Designing a minibinder against a hotdog fold thioesterase

The surface that the binder covers on this hotdog fold thioesterase, from Natronoglycomyces albus, runs from a short helix near the start of the chain, along an exposed strand, to a longer helix and the loop beyond it. It offers nonpolar side chains to pack against, a few charges, and backbone groups available for hydrogen bonds.

The target sequence, which may be one domain of the protein: MSAGALGKWMGIDAIRADSTGSEARMPVEGNTQPYGLLHGGATAALCETVGSVSAMLHAGPGKIAVGVDLNITHHRPVMDGYIVAKATAAHLGRTSAVYEIVVTTEEEGKRVATARLSCTIMPDPTA

The starting design, a minibinder of 65 residues: SSMYDWVMENYGKASVSEILAAYFGVRRYAEENDDSSKDARQAVEALEDLLAERGFYLRFKFANQ

Nothing here is measured: the structures are computed, and each change in binding reflects how a structure prediction model rates that variant's interface.

The binder starts with two contact regions. On its second helix, Val16, Ser17, Glu18 and Leu20 cover the target's Val53, Met56, Leu57, Gly60 and Pro61, while Phe24 and Arg27 face the target strand. In the binder's tail loop, Phe56 rests on the target's Ser52, Val53 and Met56, Tyr57 and Leu58 meet its Gly7 and Ala14 respectively, and Arg59 forms a backbone hydrogen bond with its Ile12. Each candidate is made from, and compared with, the best design so far, called the working design. Substitutions are always in the binder.

Candidate 1. Changing Phe24 to Met, in the second helix, makes the design far more likely to bind, by the model. The phenylalanine lies against the target's Ala14, Arg16, Ala17 and Val53. Methionine keeps the three strand contacts and gives up Val53, while the binder's Leu58 gains a contact with target Ile12. A flexible nonpolar chain may let the helix and tail settle more comfortably in this setting, though the contacts alone hardly explain so large a gain. This becomes the working design.

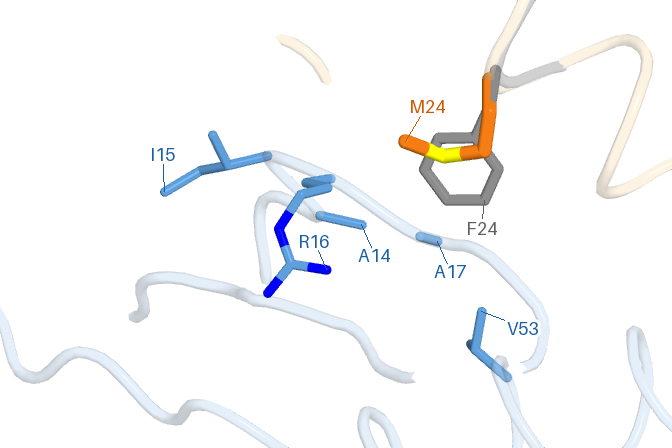
Phe24 to Met beside target Ala14, Arg16, Ala17 and Val53, with the old side chain gray, the new one orange and the target's residues blue. The close-ups each come from a single predicted structure, whose polar contacts are dashed; the discussion ignores those that don't recur across predictions.

Candidate 2. With Glu18 to Arg in the second helix and Phe60 to Tyr in the tail, the model finds binding far less likely. Glu18 normally rests on target Pro61, and Phe60 only grazes target Asp13. The variant cannot be placed with confidence, so there are no new contacts to read. Either the charge reversal or the added hydroxyl could be responsible, and both are dropped.

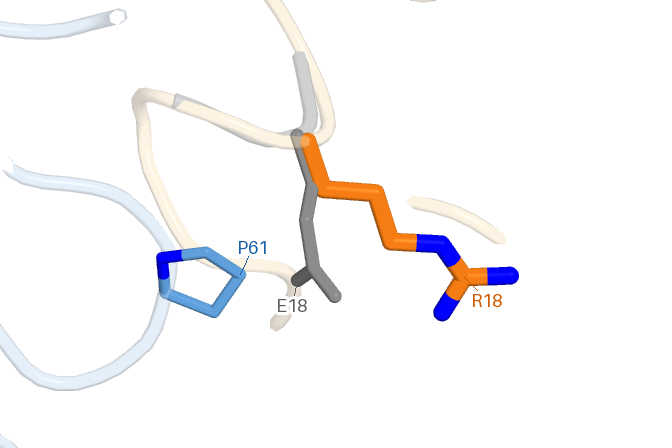
Glu18 to Arg near target Pro61, with the variant laid onto the earlier design's pose.

Candidate 3. Ala21 to Leu and Met24 to Trp, both in the second helix, leave the design far less likely to bind in the model's view. Leucine turns a glancing contact with target Leu57 into real packing, and tryptophan meets the same target Ala14, Arg16 and Ala17 as methionine. The binder's Leu58, however, loses target Ile12. The added bulk may disturb how the binder sits, although neither substitution can be blamed alone. The working design keeps Ala21 and Met24.

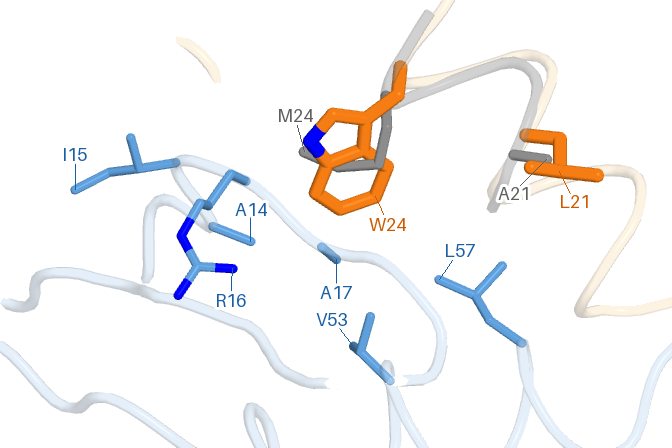
Ala21 to Leu and Met24 to Trp, with target Ala14, Arg16, Ala17, Val53 and Leu57.

Candidate 4. Arg27 to Trp in the second helix comes with Phe56 to Leu in the tail, and the predicted chance of binding falls steeply. In the working design, Arg27 forms a salt bridge with target Asp13 and a hydrogen bond to the backbone of target Ala14, while Phe56 covers target Ser52, Val53 and Met56. The variant has no reliable pose. A large ring may fit poorly against the strand, or leucine may cover too little of the target helix. Neither is kept.

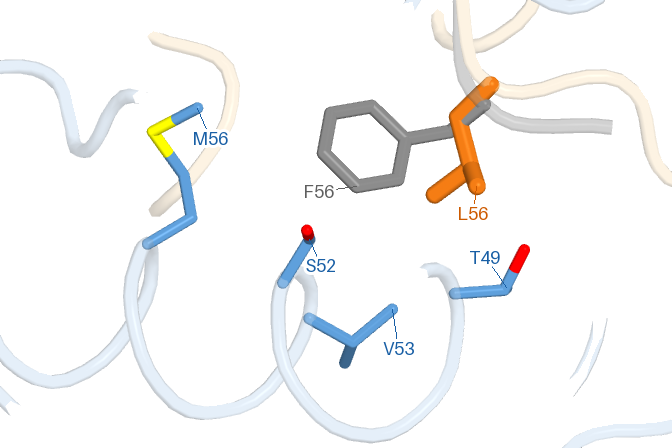
Phe56 to Leu near target Thr49, Ser52, Val53 and Met56, with the variant superposed on the earlier design's pose.

Candidate 5. The tail substitution Tyr57 to Arg yields a design that is far less likely to bind, according to the model. The tyrosine lies against target Gly7 and Lys8, whereas the arginine variant finds no dependable placement. Glycine has no side chain, so it leaves a flat patch of backbone that a ring can cover. Arginine probably does this poorly, and it could also be repelled by the lysine. Tyr57 stays.

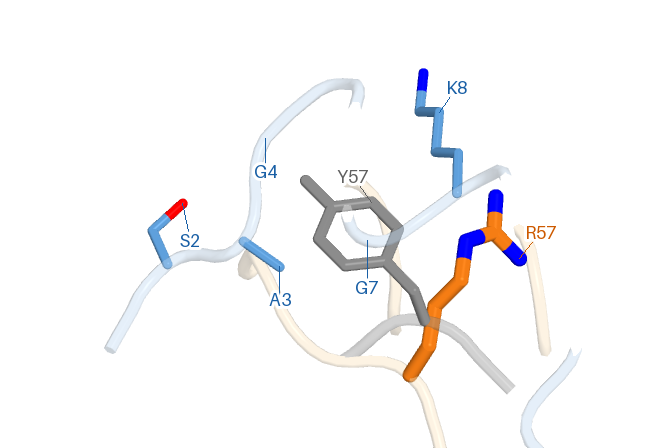
Tyr57 to Arg near target Ala3, Gly7 and Lys8, with the variant shown in the earlier design's pose.

Candidate 6. After Arg59 to Lys and Phe60 to Met, both in the tail, the model rates binding about as likely as before. Lysine preserves the backbone hydrogen bond with target Ile12, as one would expect of a bond that uses no side chain atoms. Methionine skims target Asp13 just as phenylalanine does. Elsewhere, binder Ser17 gains a contact with target Met56, and binder Lys61 approaches the similarly charged target Arg25. With no net gain, the pair is set aside.

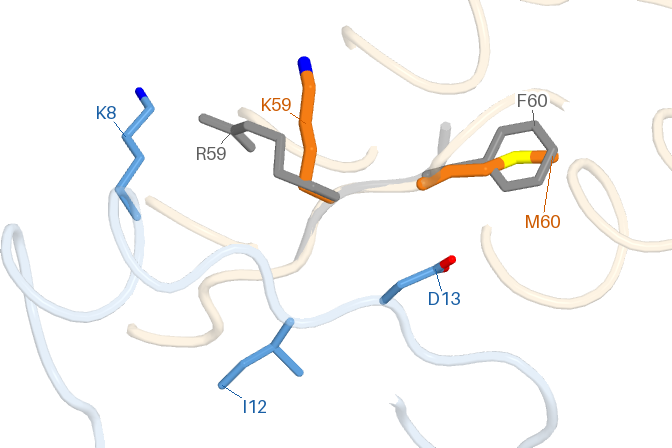
Arg59 to Lys and Phe60 to Met, with target Lys8, Ile12 and Asp13.

Candidate 7. Arg27 to Tyr in the second helix, paired with Phe60 to Leu in the tail, makes binding far less likely by the model. The arginine's links to target Asp13 and Ala14 are removed, and no trustworthy pose emerges. Since position 60 scarcely reaches the target and accepts methionine in candidate 6, suspicion leans toward the ring at position 27. That remains an inference, because tyrosine is not tested alone. Both substitutions are discarded.

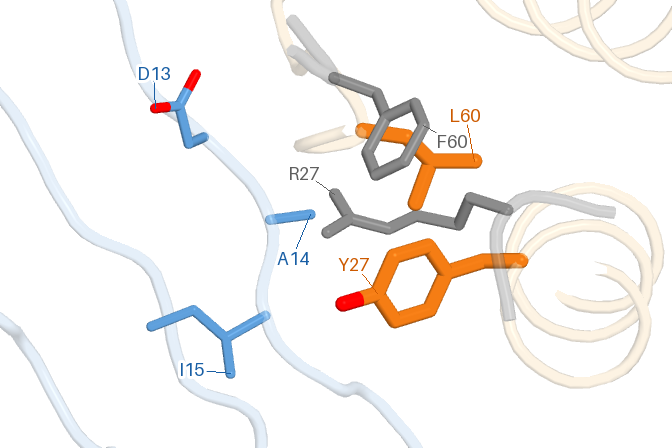
Arg27 to Tyr and Phe60 to Leu, with target Asp13, Ala14 and Ile15.

Candidate 8. Changing Tyr57 to Phe in the tail leaves the modelled likelihood of binding essentially unchanged. The ring still lies on target Gly7, although the contact with target Lys8 lapses. This suggests that the aromatic face matters more than the hydroxyl or the touch on the lysine. The working design retains tyrosine.

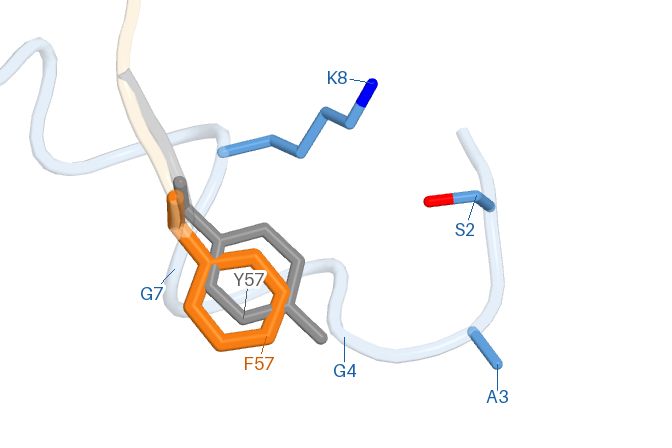
Tyr57 to Phe beside target Ala3, Gly7 and Lys8.

Candidate 9. With Glu31 to Gln, farther along the second helix, the design is about equally likely to bind, by the model. Neither side chain makes a lasting contact with the target. Removing a negative charge here apparently matters little, and the substitution is not carried forward.

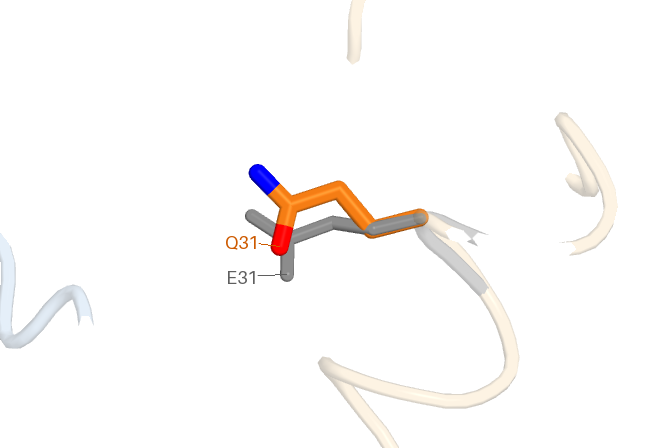
Glu31 to Gln, with no target residue near enough to be drawn.

Candidate 10. Tyr57 to Met in the tail gives a design the model considers less likely to bind. Methionine leaves target Gly7 and Lys8 and settles against target Trp9, which the binder's Arg59 now touches too. These new contacts do not appear to replace the old ones. Taken with the arginine and phenylalanine results, this points to a preference for a flat ring over Gly7, beyond simple nonpolar character. Tyrosine remains.

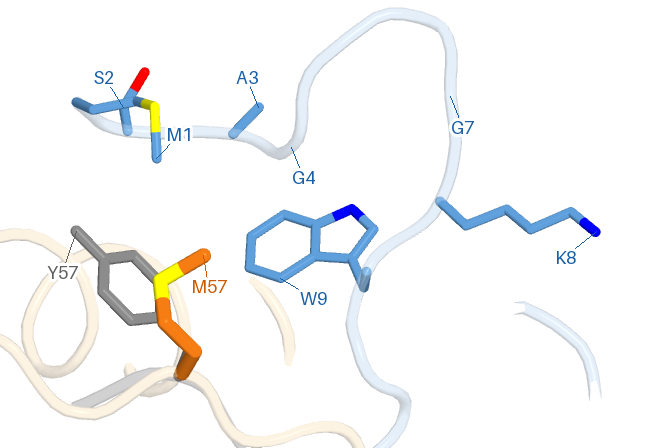
Tyr57 to Met, with target Gly7, Lys8 and Trp9.

Candidate 11. When Val16 changes to Phe near the start of the second helix, the model sees binding as neither more nor less likely. Valine touches only target Met56, while the ring also reaches target Val53 and Leu57. In exchange, the binder's Ser17, Glu18 and Leu20 lose their respective contacts with target Gly60, Pro61 and Val53. The larger side chain seems to gain surface at its neighbors' expense, and it is not adopted.

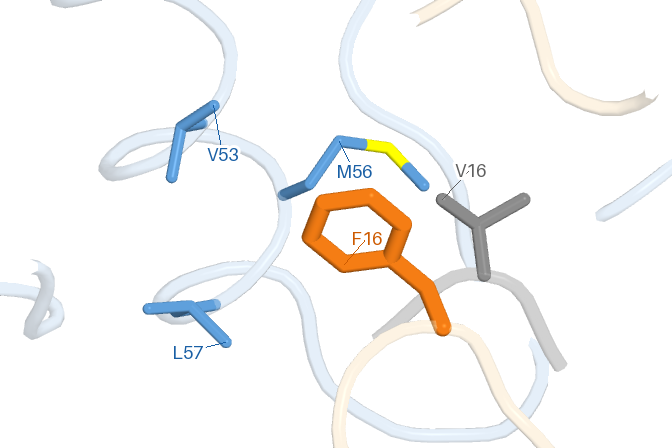
Val16 to Phe against target Val53, Met56 and Leu57.

Candidate 12. Two tail substitutions, Phe60 to His and Lys61 to Leu, make the design less likely to bind in the prediction. Histidine brushes target Asp13 as lightly as phenylalanine does, and position 61 has no consistent target contact with either side chain. The contacts do not explain the decline, and the working design stays as it is.

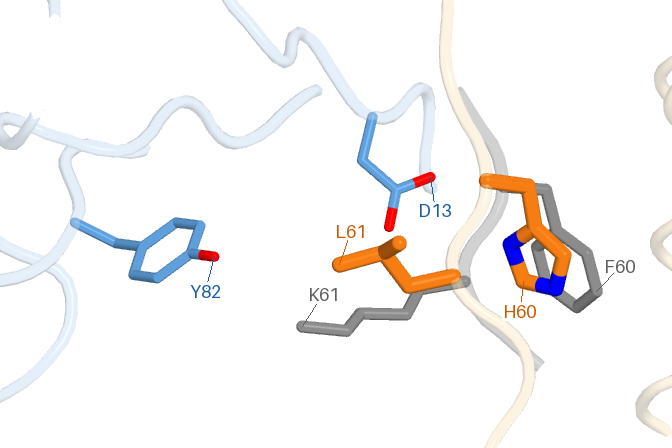
Phe60 to His and Lys61 to Leu, with target Asp13 and Tyr82.

Candidate 13. Combining Met24 to Phe in the second helix with Tyr57 to Pro in the tail makes binding far less likely, the model finds. Phenylalanine adds target Val53 back to its strand contacts. Proline keeps target Gly7 but loses Lys8, and the binder's Leu58 leaves target Ile12. The first substitution undoes candidate 1, while the second removes an aromatic ring and constrains the backbone. Either or both could contribute, and neither is retained.

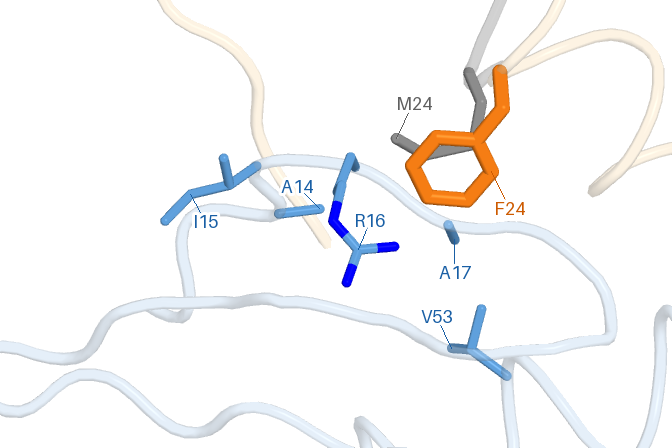
Met24 to Phe beside target Ala14, Arg16, Ala17 and Val53.

Candidate 14. Arg27 to Ile, in the second helix, makes the design more likely to bind, by the model. The salt bridge to target Asp13 and the hydrogen bond to target Ala14 give way to simple packing on Ala14. The binder's Arg59 now forms its own backbone hydrogen bond with that alanine. There are apparent costs: binder Met24 loses target Ala14, binder Leu58 loses target Ile12, and binder Lys61 nears the positive target Arg25. A compact nonpolar residue may leave the strand edge free to pair with the tail, an advantage that the bulky tryptophan and tyrosine might not offer. This becomes the working design.

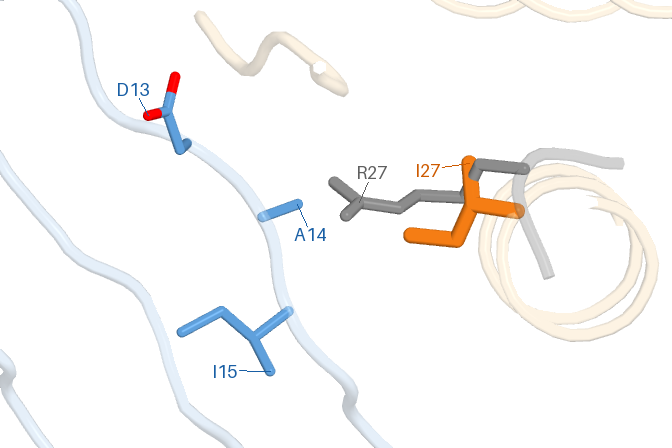
Arg27 to Ile next to target Asp13, Ala14 and Ile15.

Candidate 15. Val16 to Thr and Met24 to Phe, both in the second helix, together raise the predicted likelihood of binding. Threonine, similar in shape to valine, stays on target Met56. Phenylalanine holds target Arg16 and Ala17 and adds Ala14 and Val53, which methionine is not reaching. Phenylalanine compares poorly with methionine while Arg27 is present, so its fit may depend on having the smaller Ile27 one helical turn away. Threonine could also account for the gain, since the two are not separated. Both enter the working design.

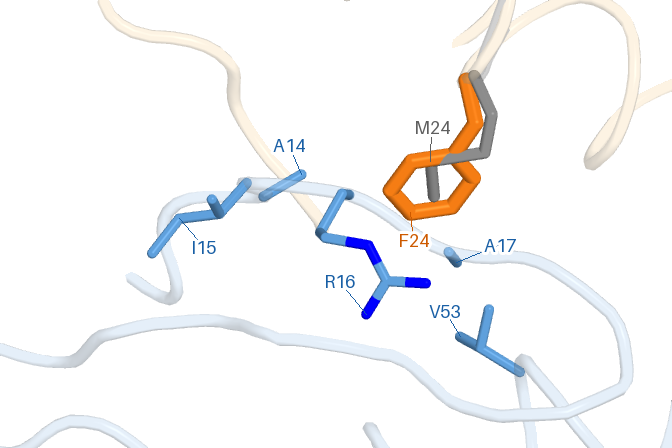
Met24 to Phe, with target Ala14, Ile15, Arg16, Ala17 and Val53.

Candidate 16. With Ile27 to Arg in the second helix and Leu58 to Phe in the tail, the design is far less likely to bind by the model's estimate. Arginine recovers its bonds to target Asp13 and Ala14 and touches Ile15. Leu58 rests on target Ile12 in the current working design, and phenylalanine extends this to Ala14, Thr49 and Val53. Meanwhile, binder Tyr23 loses target Ala14, and binder Arg59 loses both a hydrogen bond to the backbone of target Gly11 and its own salt bridge with Asp13. The two arginines may compete for one aspartate, or the new ring may crowd the interface. The pair is dropped.

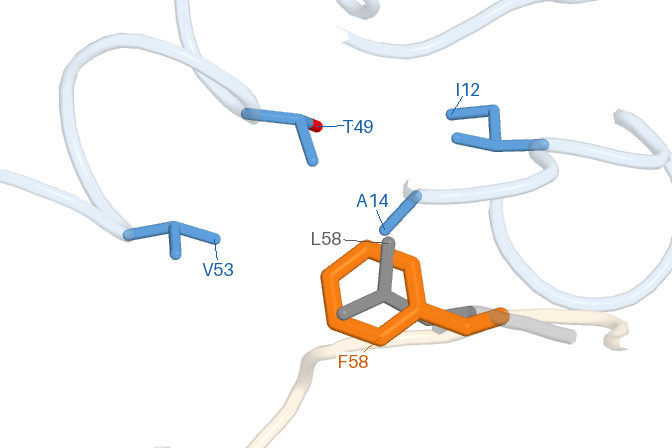
Leu58 to Phe among target Ile12, Ala14, Thr49 and Val53.

Candidate 17. Tyr57 to Phe, made in the tail of the updated working design, leaves binding about as likely as before in the model. Tyrosine here lies on target Ala5, Gly7 and Lys8, while phenylalanine shifts to target Ala3. The hydroxyl again looks dispensable, and the ring apparently need not sit on Gly7 itself, provided it has a nearby surface to cover. Tyrosine is kept.

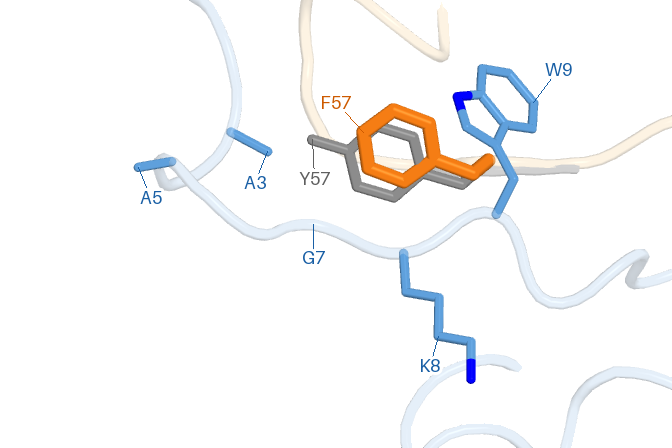
Tyr57 to Phe near target Ala3, Ala5, Gly7 and Lys8.

The best design overall is candidate 15: SSMYDWVMENYGKASTSEILAAYFGVIRYAEENDDSSKDARQAVEALEDLLAERGFYLRFKFANQ

It differs from the start by Val16 to Thr and Arg27 to Ile, with position 24 back at phenylalanine. The model finds it far more likely to bind than the starting design and is confident in its interface.

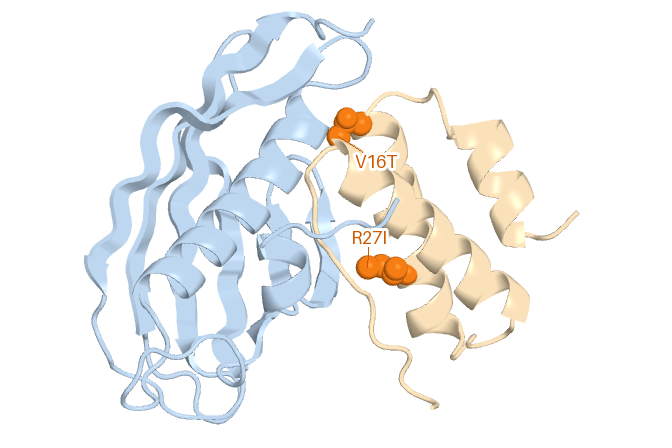
The whole final complex, with the target pale blue, the binder pale orange and the side chains that differ from the start as orange spheres.

For this target, the predictions favor nonpolar packing on the longer helix combined with backbone pairing along the strand. Binder Leu20 and Phe56 cover the patch around target Val53 and Met56, though neither is varied alone. Next to them, a small branched residue suffices at binder position 16, while Ser17 and Glu18 meet target Gly60 and Pro61. Over target Ala14, the favored choice is a compact nonpolar isoleucine at binder position 27. Position 24 takes methionine or phenylalanine depending on its surroundings, with phenylalanine favored in the company of Ile27 and Thr16.

In the binder's tail, the predictions favor an aromatic ring at position 57, either tyrosine or phenylalanine, against the start of the target chain. Leu58 rests on target Ile12, and Arg59 pairs with the backbone of target Ile12 and Ala14 while forming a salt bridge with Asp13. The clearest things to avoid are arginine or methionine at position 57 and a return to arginine at position 27. Large rings at 27, tryptophan at 24, phenylalanine at 58 and arginine at 18 also call for caution, although each is seen only alongside another substitution. Throughout, an added contact is best judged together with the neighboring contacts it displaces.